The target is a DUF1653 domain-containing protein from Saccharospirillum.

Target sequence: MGVSVAVVKPGIYQHFKGPTYRVIGLSRHSETEAPLVVYQCLYGDFDLWVRPLESFESQAEWEGEIVERFKWIQPLSEADWLALGKALASDSFSDSSNSEV

Starting minibinder sequence: MYKLKLNAEIYRKGGKKPKATLSSTYYAKTLDEMTRKFLEFINELLAVFEDLLKQLGDDADPDDLEMFINQTFTSKKGTASGEIRLKVAKPDSN

Modelled complex:
Amino acid sequence: MGVSVAVVKPGIYQHFKGPTYRVIGLSRHSETEAPLVVYQCLYGDFDLWVRPLESFESQAEWEGEIVERFKWIQPLSEADWLALGKALASDSFSDSSNSEV
Amino acid sequence: MYKLKLNAEIYRKGGKKPKATLSSTYYAKTLDEMTRKFLEFINELLAVFEDLLKQLGDDADPDDLEMFINQTFTSKKGTASGEIRLKVAKPDSN
């Protein structure tokens, strides 16, 4: 665990292929005590997921370079908490208005 | 001051009644504190989920159980409510 392991910073993260995620933090498997990342996909159905920390911290190769698989962008704010349970139906207009229209 | 009310239910896929429920209400002075309380709730919910999965059999598929969380968050700026589905990643998958 040592040198490289920090507590996962809560925040908005961006996957190197583009998608973004709202990361809440770490939980632990009740029997194994394995660290699990709790995060919400900011796309699709906006589901909350639990996934092993090791799969979250891995690096990736992108266009011949080693990059972070998930890059921290900004901390969670009060707005993130207000939006957590209301992120179910965002496909009506928000994404298409700024970047992909 | 923040308030977080969480009501979780676990269903057998296609079931009409929850197999388990978990409810808590938390108060916190900071978002960091609220984050830790949310994670504690998730931790307890996952323990219940794993116990139910074990009851279905050693080879049960995690996708046979579905978890939903009804969340209400209150701050000085307002109150927001919604439903969140919680999913567990399968072994060896991303």
């Amino acid at each position: 665990m040592g040198v490289s392991v920090a507590v996962v910073k809560p925040g908005i993260y961006q996957h190197f292929k583009g998608p973004t995620y709202r990361v809440i933090g770490l939980s632990r498997h009740s029997e194994t005590e394995a660290p699990l990342v709790v995060y919400q996909c900011l796309y699709g159905d906006f589901d909350l997921w639990v996934r092993p920390l090791e799969s979250f911290e891995s690096q990736a190769e992108w266009e011949g370079e080693i990059v972070e698989r998930f890059k921290w962008i900004q901390p969670l704010s009060e707005a993130d908490w207000l939006a957590l349970g209301k992120a179910l139906a965002s496909d009506s207009f928000s994404d298409s208005s700024n970047s992909e229209v | 001051m923040y308030k977080l009310k969480l009501n979780a239910e676990i269903y057998r896929k296609g079931g009409k009644k929850p197999k388990a429920t978990l409810s808590s209400t938390y108060y916190a002075k900071t978002l960091d504190e609220m984050t830790r309380k949310f994670l504690e709730f998730i931790n307890e919910l996952l323990a219940v989920f794993e116990d139910l999965l074990k009851q279905l059999g050693d080879d049960a598929d995690p996708d046979d159980l579905e978890m939903f969380i009804n969340q209400t968050f209150t701050s000085k700026k307002g109150t927001a409510s919604g439903e969140i589905r919680l999913k567990v990643a399968k072994p060896d998958s991303n």

All structures and binding effects described here are computed predictions, not measurements.

The first step combines Y2K and L86Y. It seems from the prediction that this variant binds the target less strongly than its parent, the best design so far. In the binder's first strand, Tyr2 rests against target Glu78, which Lys2 hardly reaches. In the fourth strand, Tyr86 keeps the leucine's contacts with target Leu48, Trp49 and Val50, but binder Leu46 loses target Val50 and binder Ala89 loses target Arg51. The larger ring may unsettle its neighbours, although the two mutations cannot be judged separately. Neither is kept.

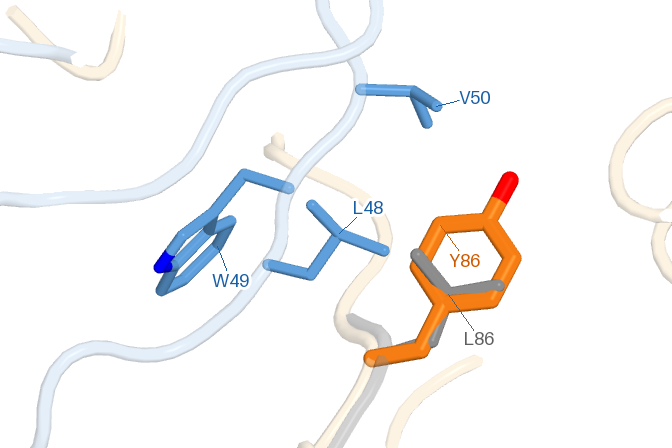
L86Y beside target Leu48, Trp49 and Val50, with the old side chain in gray, the new one in orange and the target's residues in blue. These views use one predicted model apiece and draw its polar contacts as dashes; some don't hold up in repeat predictions, and the text doesn't count them.

In terms of predicted binding, the pair E50F and S81P leaves the binder on par with the parent. In the first helix, Phe50 lies against target His29, which the glutamate only brushes. In the fourth strand, Pro81 gives up the serine's faint contact with target Gly85 and Lys86. The effects may both be small, or they may cancel. The parent stays.

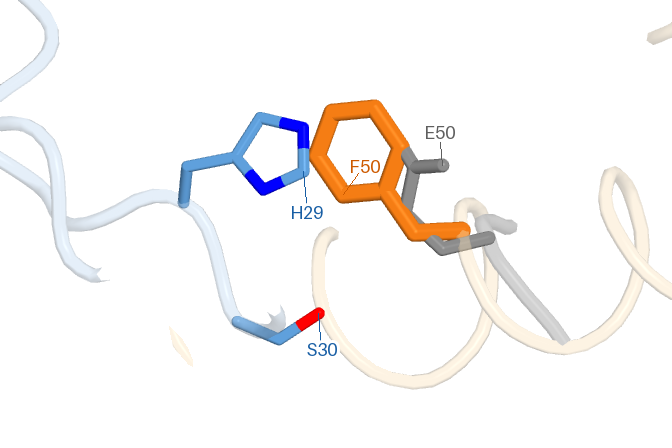
E50F with target His29 and Ser30.

A single change is made to the binder: T79N. The computed outcome for binding is no change. Threonine and asparagine at this fourth-strand position both just graze target Leu82, so there is probably little to gain or lose by exchanging one small polar group for another. Thr79 is retained.

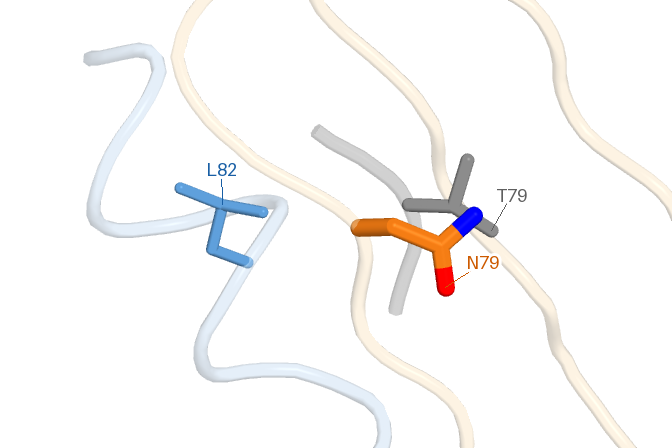
T79N near target Leu82.

The variant with K77H and S81N appears, as modelled, to bind about as strongly as the parent. Binder Lys77, in a loop, leans on target Glu78, and histidine replaces that contact with a hydrogen bond, perhaps an even trade. Binder Asn81 remains as marginal to target Gly85 and Lys86 as the serine. Both mutations are set aside.

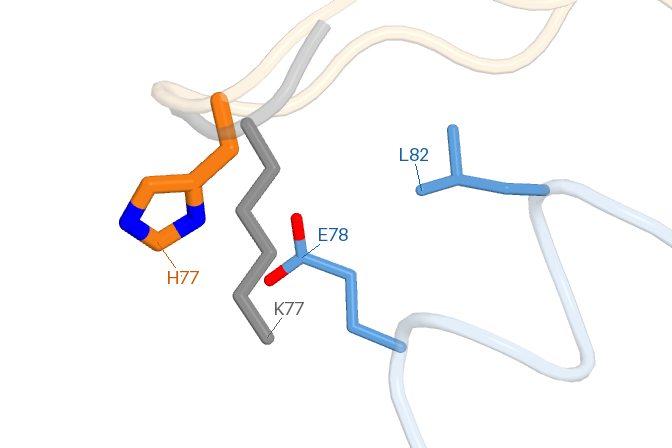
K77H with target Glu78 and Leu82.

As for binding the target, K54Y with S75K is expected to leave the binder level with the parent. Tyr54, in the first helix, loses the lysine's slight touch on target Glu31. In the third strand, Ser75 hydrogen-bonds to target Glu78, whereas Lys75 settles against target Leu82, and binder Lys77 also loses Glu78. Placing a positive charge near an acid thus does not ensure a salt bridge. The parent is unchanged.

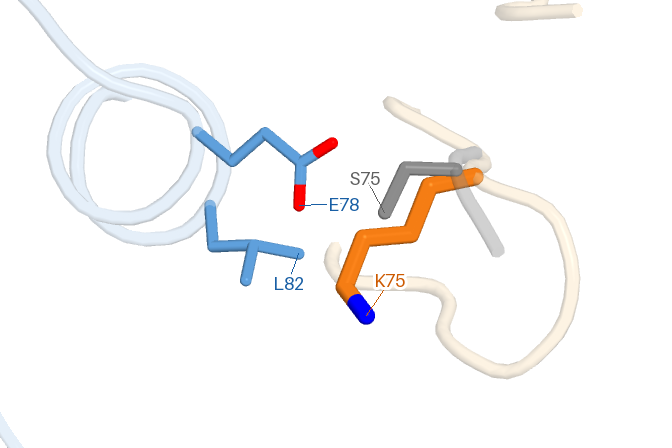
S75K with target Glu78 and Leu82.

The next step makes one mutation, Y2H, and predicted binding stays much the same. The smaller ring scarcely reaches target Glu78, while binder Glu83 picks up a contact with target Leu88. The tyrosine's packing therefore looks dispensable. This casts some suspicion on L86Y in the first step, though a lysine at position 2 could carry a cost of its own. Tyr2 stays.

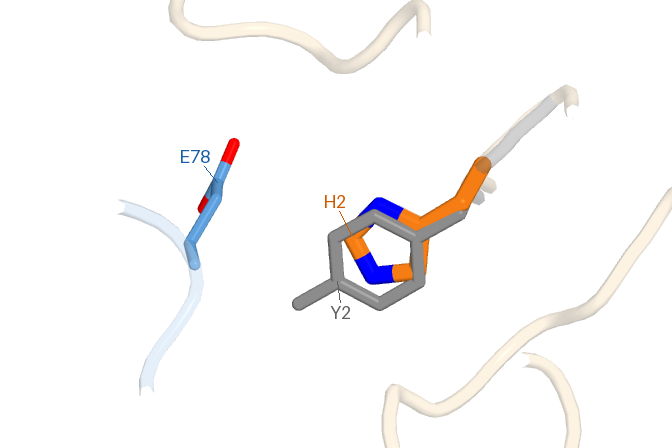
Y2H near target Glu78.

It seems that the L31F variant has about the same modelled affinity as the parent. Leu31, in the first helix, sits against target Ser77 and Glu78, and phenylalanine extends this to target Trp81. Meanwhile Glu78 gains binder Phe73 as a partner and loses binder Tyr2. The larger side chain may simply redistribute the packing, and it is not adopted.

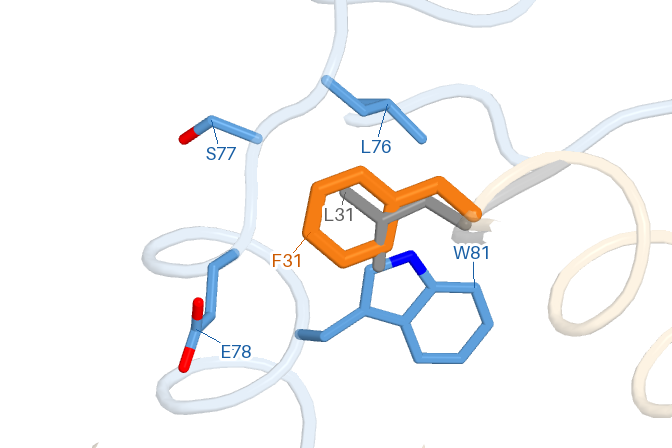
L31F with target Leu76, Ser77, Glu78 and Trp81.

In terms of computed binding, Q71N makes the binder neither better nor worse than the parent. Gln71, in the third strand, lies against target Leu84. Asparagine, shorter by a methylene group, only skims Leu84 and Gly85. The original contact presumably contributes little, but shortening it brings no advantage, so the glutamine remains.

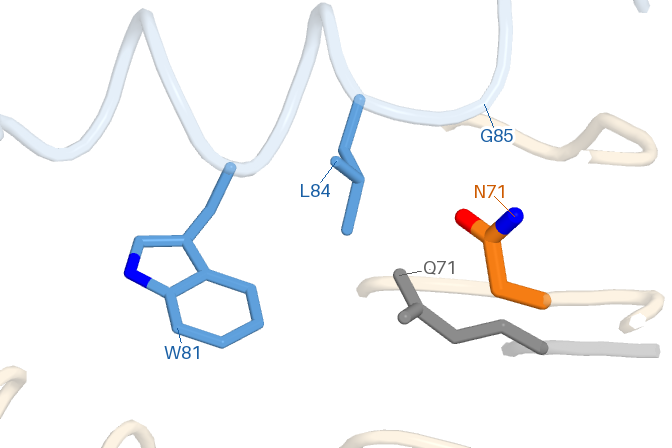
Q71N with target Trp81, Leu84 and Gly85.

Two changes are made to the binder's fourth strand: S81T and E83P. The predicted outcome is no change. Thr81, like the serine, has only a glancing contact with target Gly85. Glu83 forms a backbone hydrogen bond with that glycine, and proline, which has no amide hydrogen, loses the bond and just brushes target Gly85 and Ala87. The loss seems tolerable, but the pair is not carried forward.

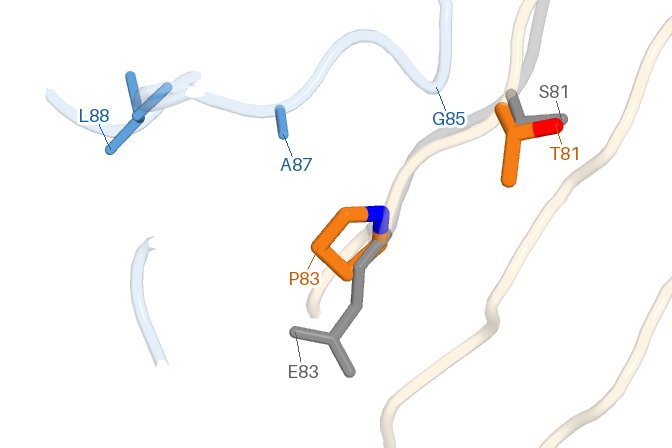
E83P and S81T with target Gly85, Ala87 and Leu88.

The variant carrying E50M and E83D is predicted to bind about as strongly as the parent. Binder Met50 stays at the fringe of target His29 and Ser30. Binder Asp83 preserves the backbone hydrogen bond to target Gly85, as is reasonable for an interaction that does not use the side chain. Neither mutation is taken up.

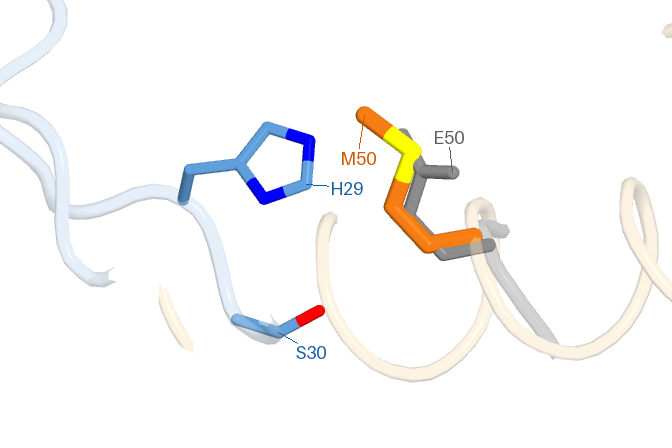
E50M with target His29 and Ser30.

For binding the target, T35I with S75N leaves the modelled binder on par with the parent. In the first helix, Thr35 contacts target Ile24, and isoleucine also reaches target Pro10 and Trp81. Binder Asn75 retains a hydrogen bond to target Glu78. However, binder Gln71, Lys77 and Ala80 lose their packing against target Leu84, Glu78 and Leu82, respectively, which may offset the gain. The parent stands.

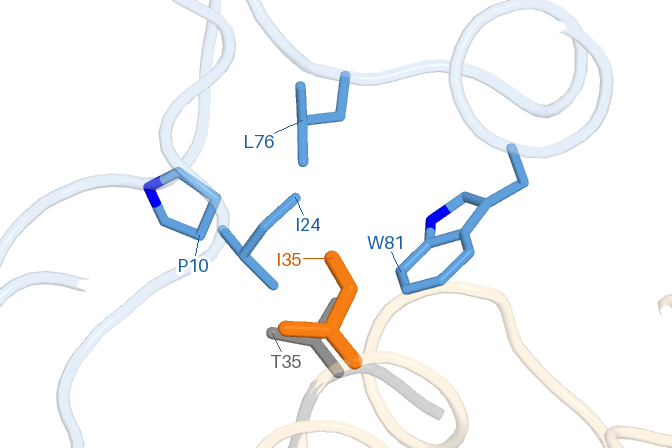
T35I with target Pro10, Ile24, Leu76 and Trp81.

The binder next receives A47G and T79K, with no real change in expected binding. Position 47, in the first helix, hardly meets target Ser30 before or after, and position 79 remains equally peripheral to target Leu82. Neither side chain seems engaged enough to matter, and both mutations are dropped.

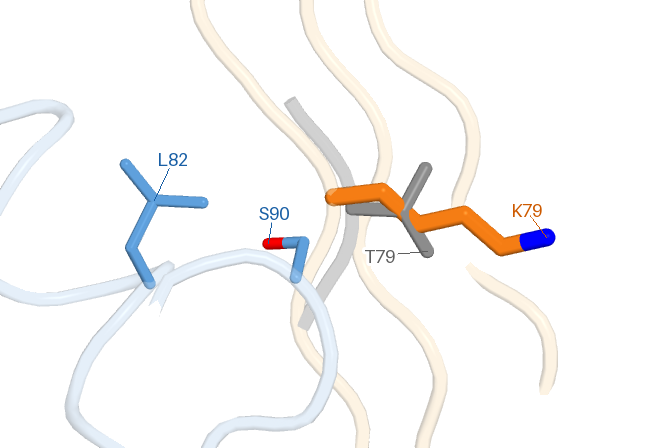
T79K with target Leu82 and Ser90.

It seems from the prediction that the variant with A47P and F73Y binds about as strongly as the parent. Binder Pro47 now presses on target Ser30. In the third strand, Tyr73 keeps the phenylalanine's contacts with target Trp81 and Leu82, reaches target Phe93 and hydrogen-bonds to target Glu78. Binder Lys77 gains a salt bridge to Glu78, and binder Ala80 meets Phe93. Against this, binder Tyr2, Phe38 and Gln71 lose target Glu78, Ile24 and Leu84, respectively. Gains and losses may balance, and the pair is not kept.

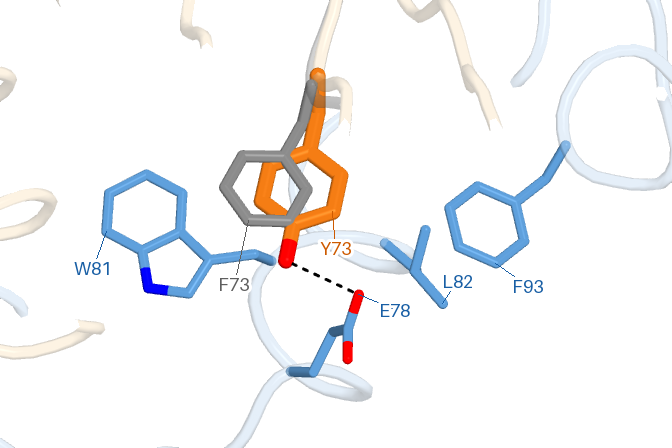
F73Y, with the old binder laid onto the new pose, beside target Glu78, Trp81, Leu82 and Phe93.

In terms of predicted binding, A89W makes the binder superior to the parent. Ala89, in the loop after the fourth strand, touches target Trp49 and Arg51 and shares a backbone hydrogen bond with target Val50. Tryptophan preserves all of these and extends to target Pro52 and Ser55. The likely benefit is that a broad indole ring, held by an already anchored backbone, covers more surface without displacing other contacts. This variant becomes the parent.

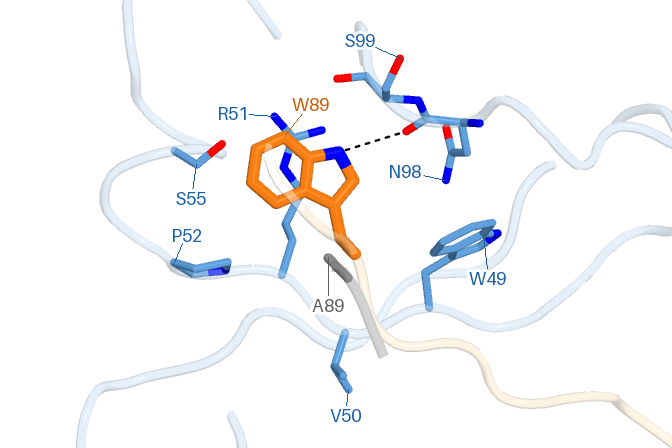
A89W with target Trp49, Val50, Arg51, Pro52, Ser55, Asn98 and Ser99.

Two changes are made to the binder's first helix: T35R and E50F. The computed outcome for binding is an improvement. Where Thr35 contacts target Ile24, Arg35 spans target Pro10, Ile24 and Trp81 and hydrogen-bonds to the backbone of Ile24. In this parent, Glu50 packs against target His29 and hydrogen-bonds to target Ser30, and Phe50 keeps only the packing. Binder Met34 loses target Trp81, and binder Leu39 loses target Leu26.

Arginine may suit this site because its long aliphatic stem covers nonpolar surface while its tip can donate to a backbone carbonyl. Isoleucine reaches the same residues without that bond, and neither it nor E50F brings a predicted gain in its earlier pairing. Those backgrounds differ, however, so the credit belongs to the present pair, and both mutations join Trp89 in the new parent.

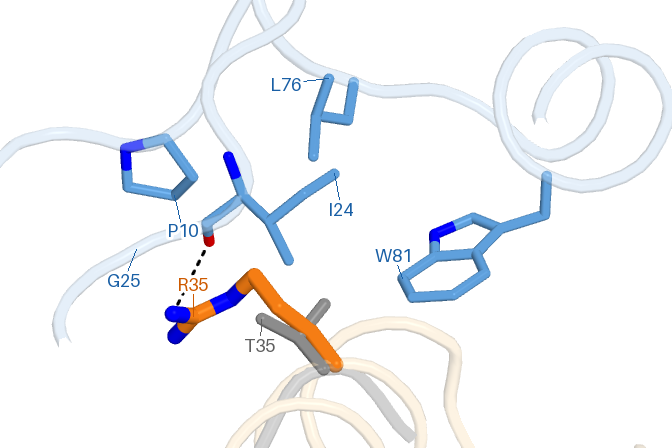
T35R with target Pro10, Ile24, Gly25, Leu76 and Trp81.

The K77R variant appears, as modelled, to bind about as strongly as this parent. Arginine rests on target Glu78 just as the loop's lysine does, with the same charge and no new interaction. Lys77 is retained.

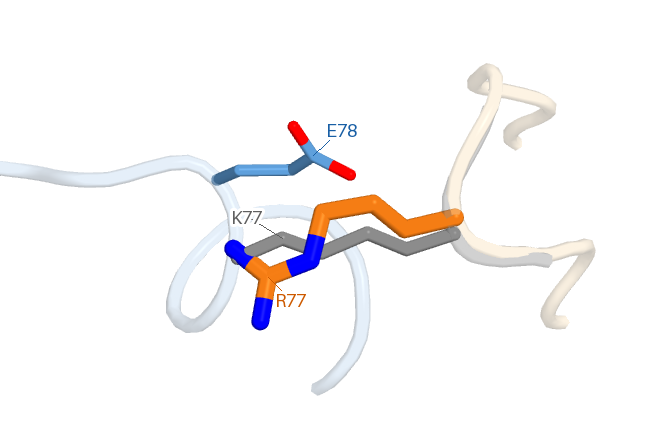
K77R beside target Glu78.

In terms of expected binding, E83P on its own leaves the binder on par with the parent. Proline again removes this position's backbone hydrogen bond to target Gly85, but here binder Gly82 forms one in its place. That could compensate, although the earlier proline variant holds its level without such a replacement. The mutation is not kept.

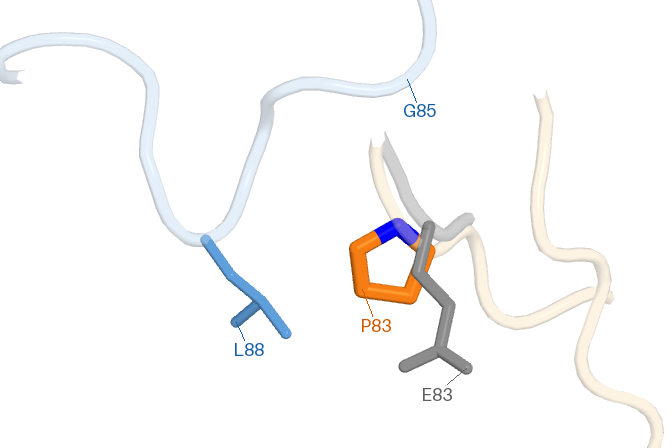
E83P with target Gly85 and Leu88.

The best design overall carries T35R, E50F and A89W. It is predicted to bind better than the starting design, and its interface is modelled with confidence.

Final sequence: MYKLKLNAEIYRKGGKKPKATLSSTYYAKTLDEMRRKFLEFINELLAVFFDLLKQLGDDADPDDLEMFINQTFTSKKGTASGEIRLKVWKPDSN

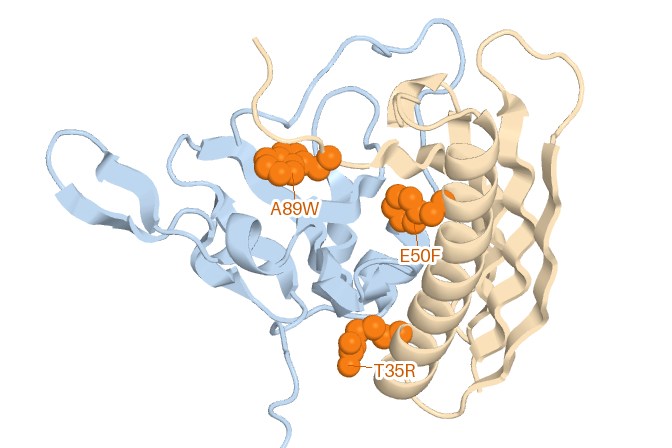
The whole final complex, with the target in pale blue, the binder in pale orange and the side chains of T35R, E50F and A89W as orange spheres.

The predictions favor a binder that pairs a strand with the target's own and lays a helix alongside. The backbones of binder Arg85, Lys87 and Trp89 hydrogen-bond to target Leu48 and Val50, while the positive side chain of Arg85 meets target Asp45 and Asp47. Nonpolar binder residues Phe38, Leu39, Leu46, Ile84 and Leu86 cover a surface that includes target Ile24, Val38, Leu48, Val50, Trp81 and Leu84, and aromatic binder Phe73 lies on target Trp81 and Leu82. Most of this core is never mutated, so its importance is inferred from the structure.

The predicted gains come from building on that core. The clearest preference is for a large aromatic side chain, tryptophan, at binder position 89, reaching target Pro52 and Ser55. Also favored, as a pair, are arginine at 35, which both packs and bonds to the target backbone, and phenylalanine at 50 against target His29.

The substitutions tried around target Glu78, Leu82 and Gly85, at binder positions 31, 71, 73, 75, 77, 79, 81 and 83, are tolerated but offer no predicted advantage, even when they add contacts. The combination to avoid is lysine at 2 with tyrosine at 86. The predictions favor keeping leucine at 86, within the paired strand, and adding bulk just beyond the strand's end.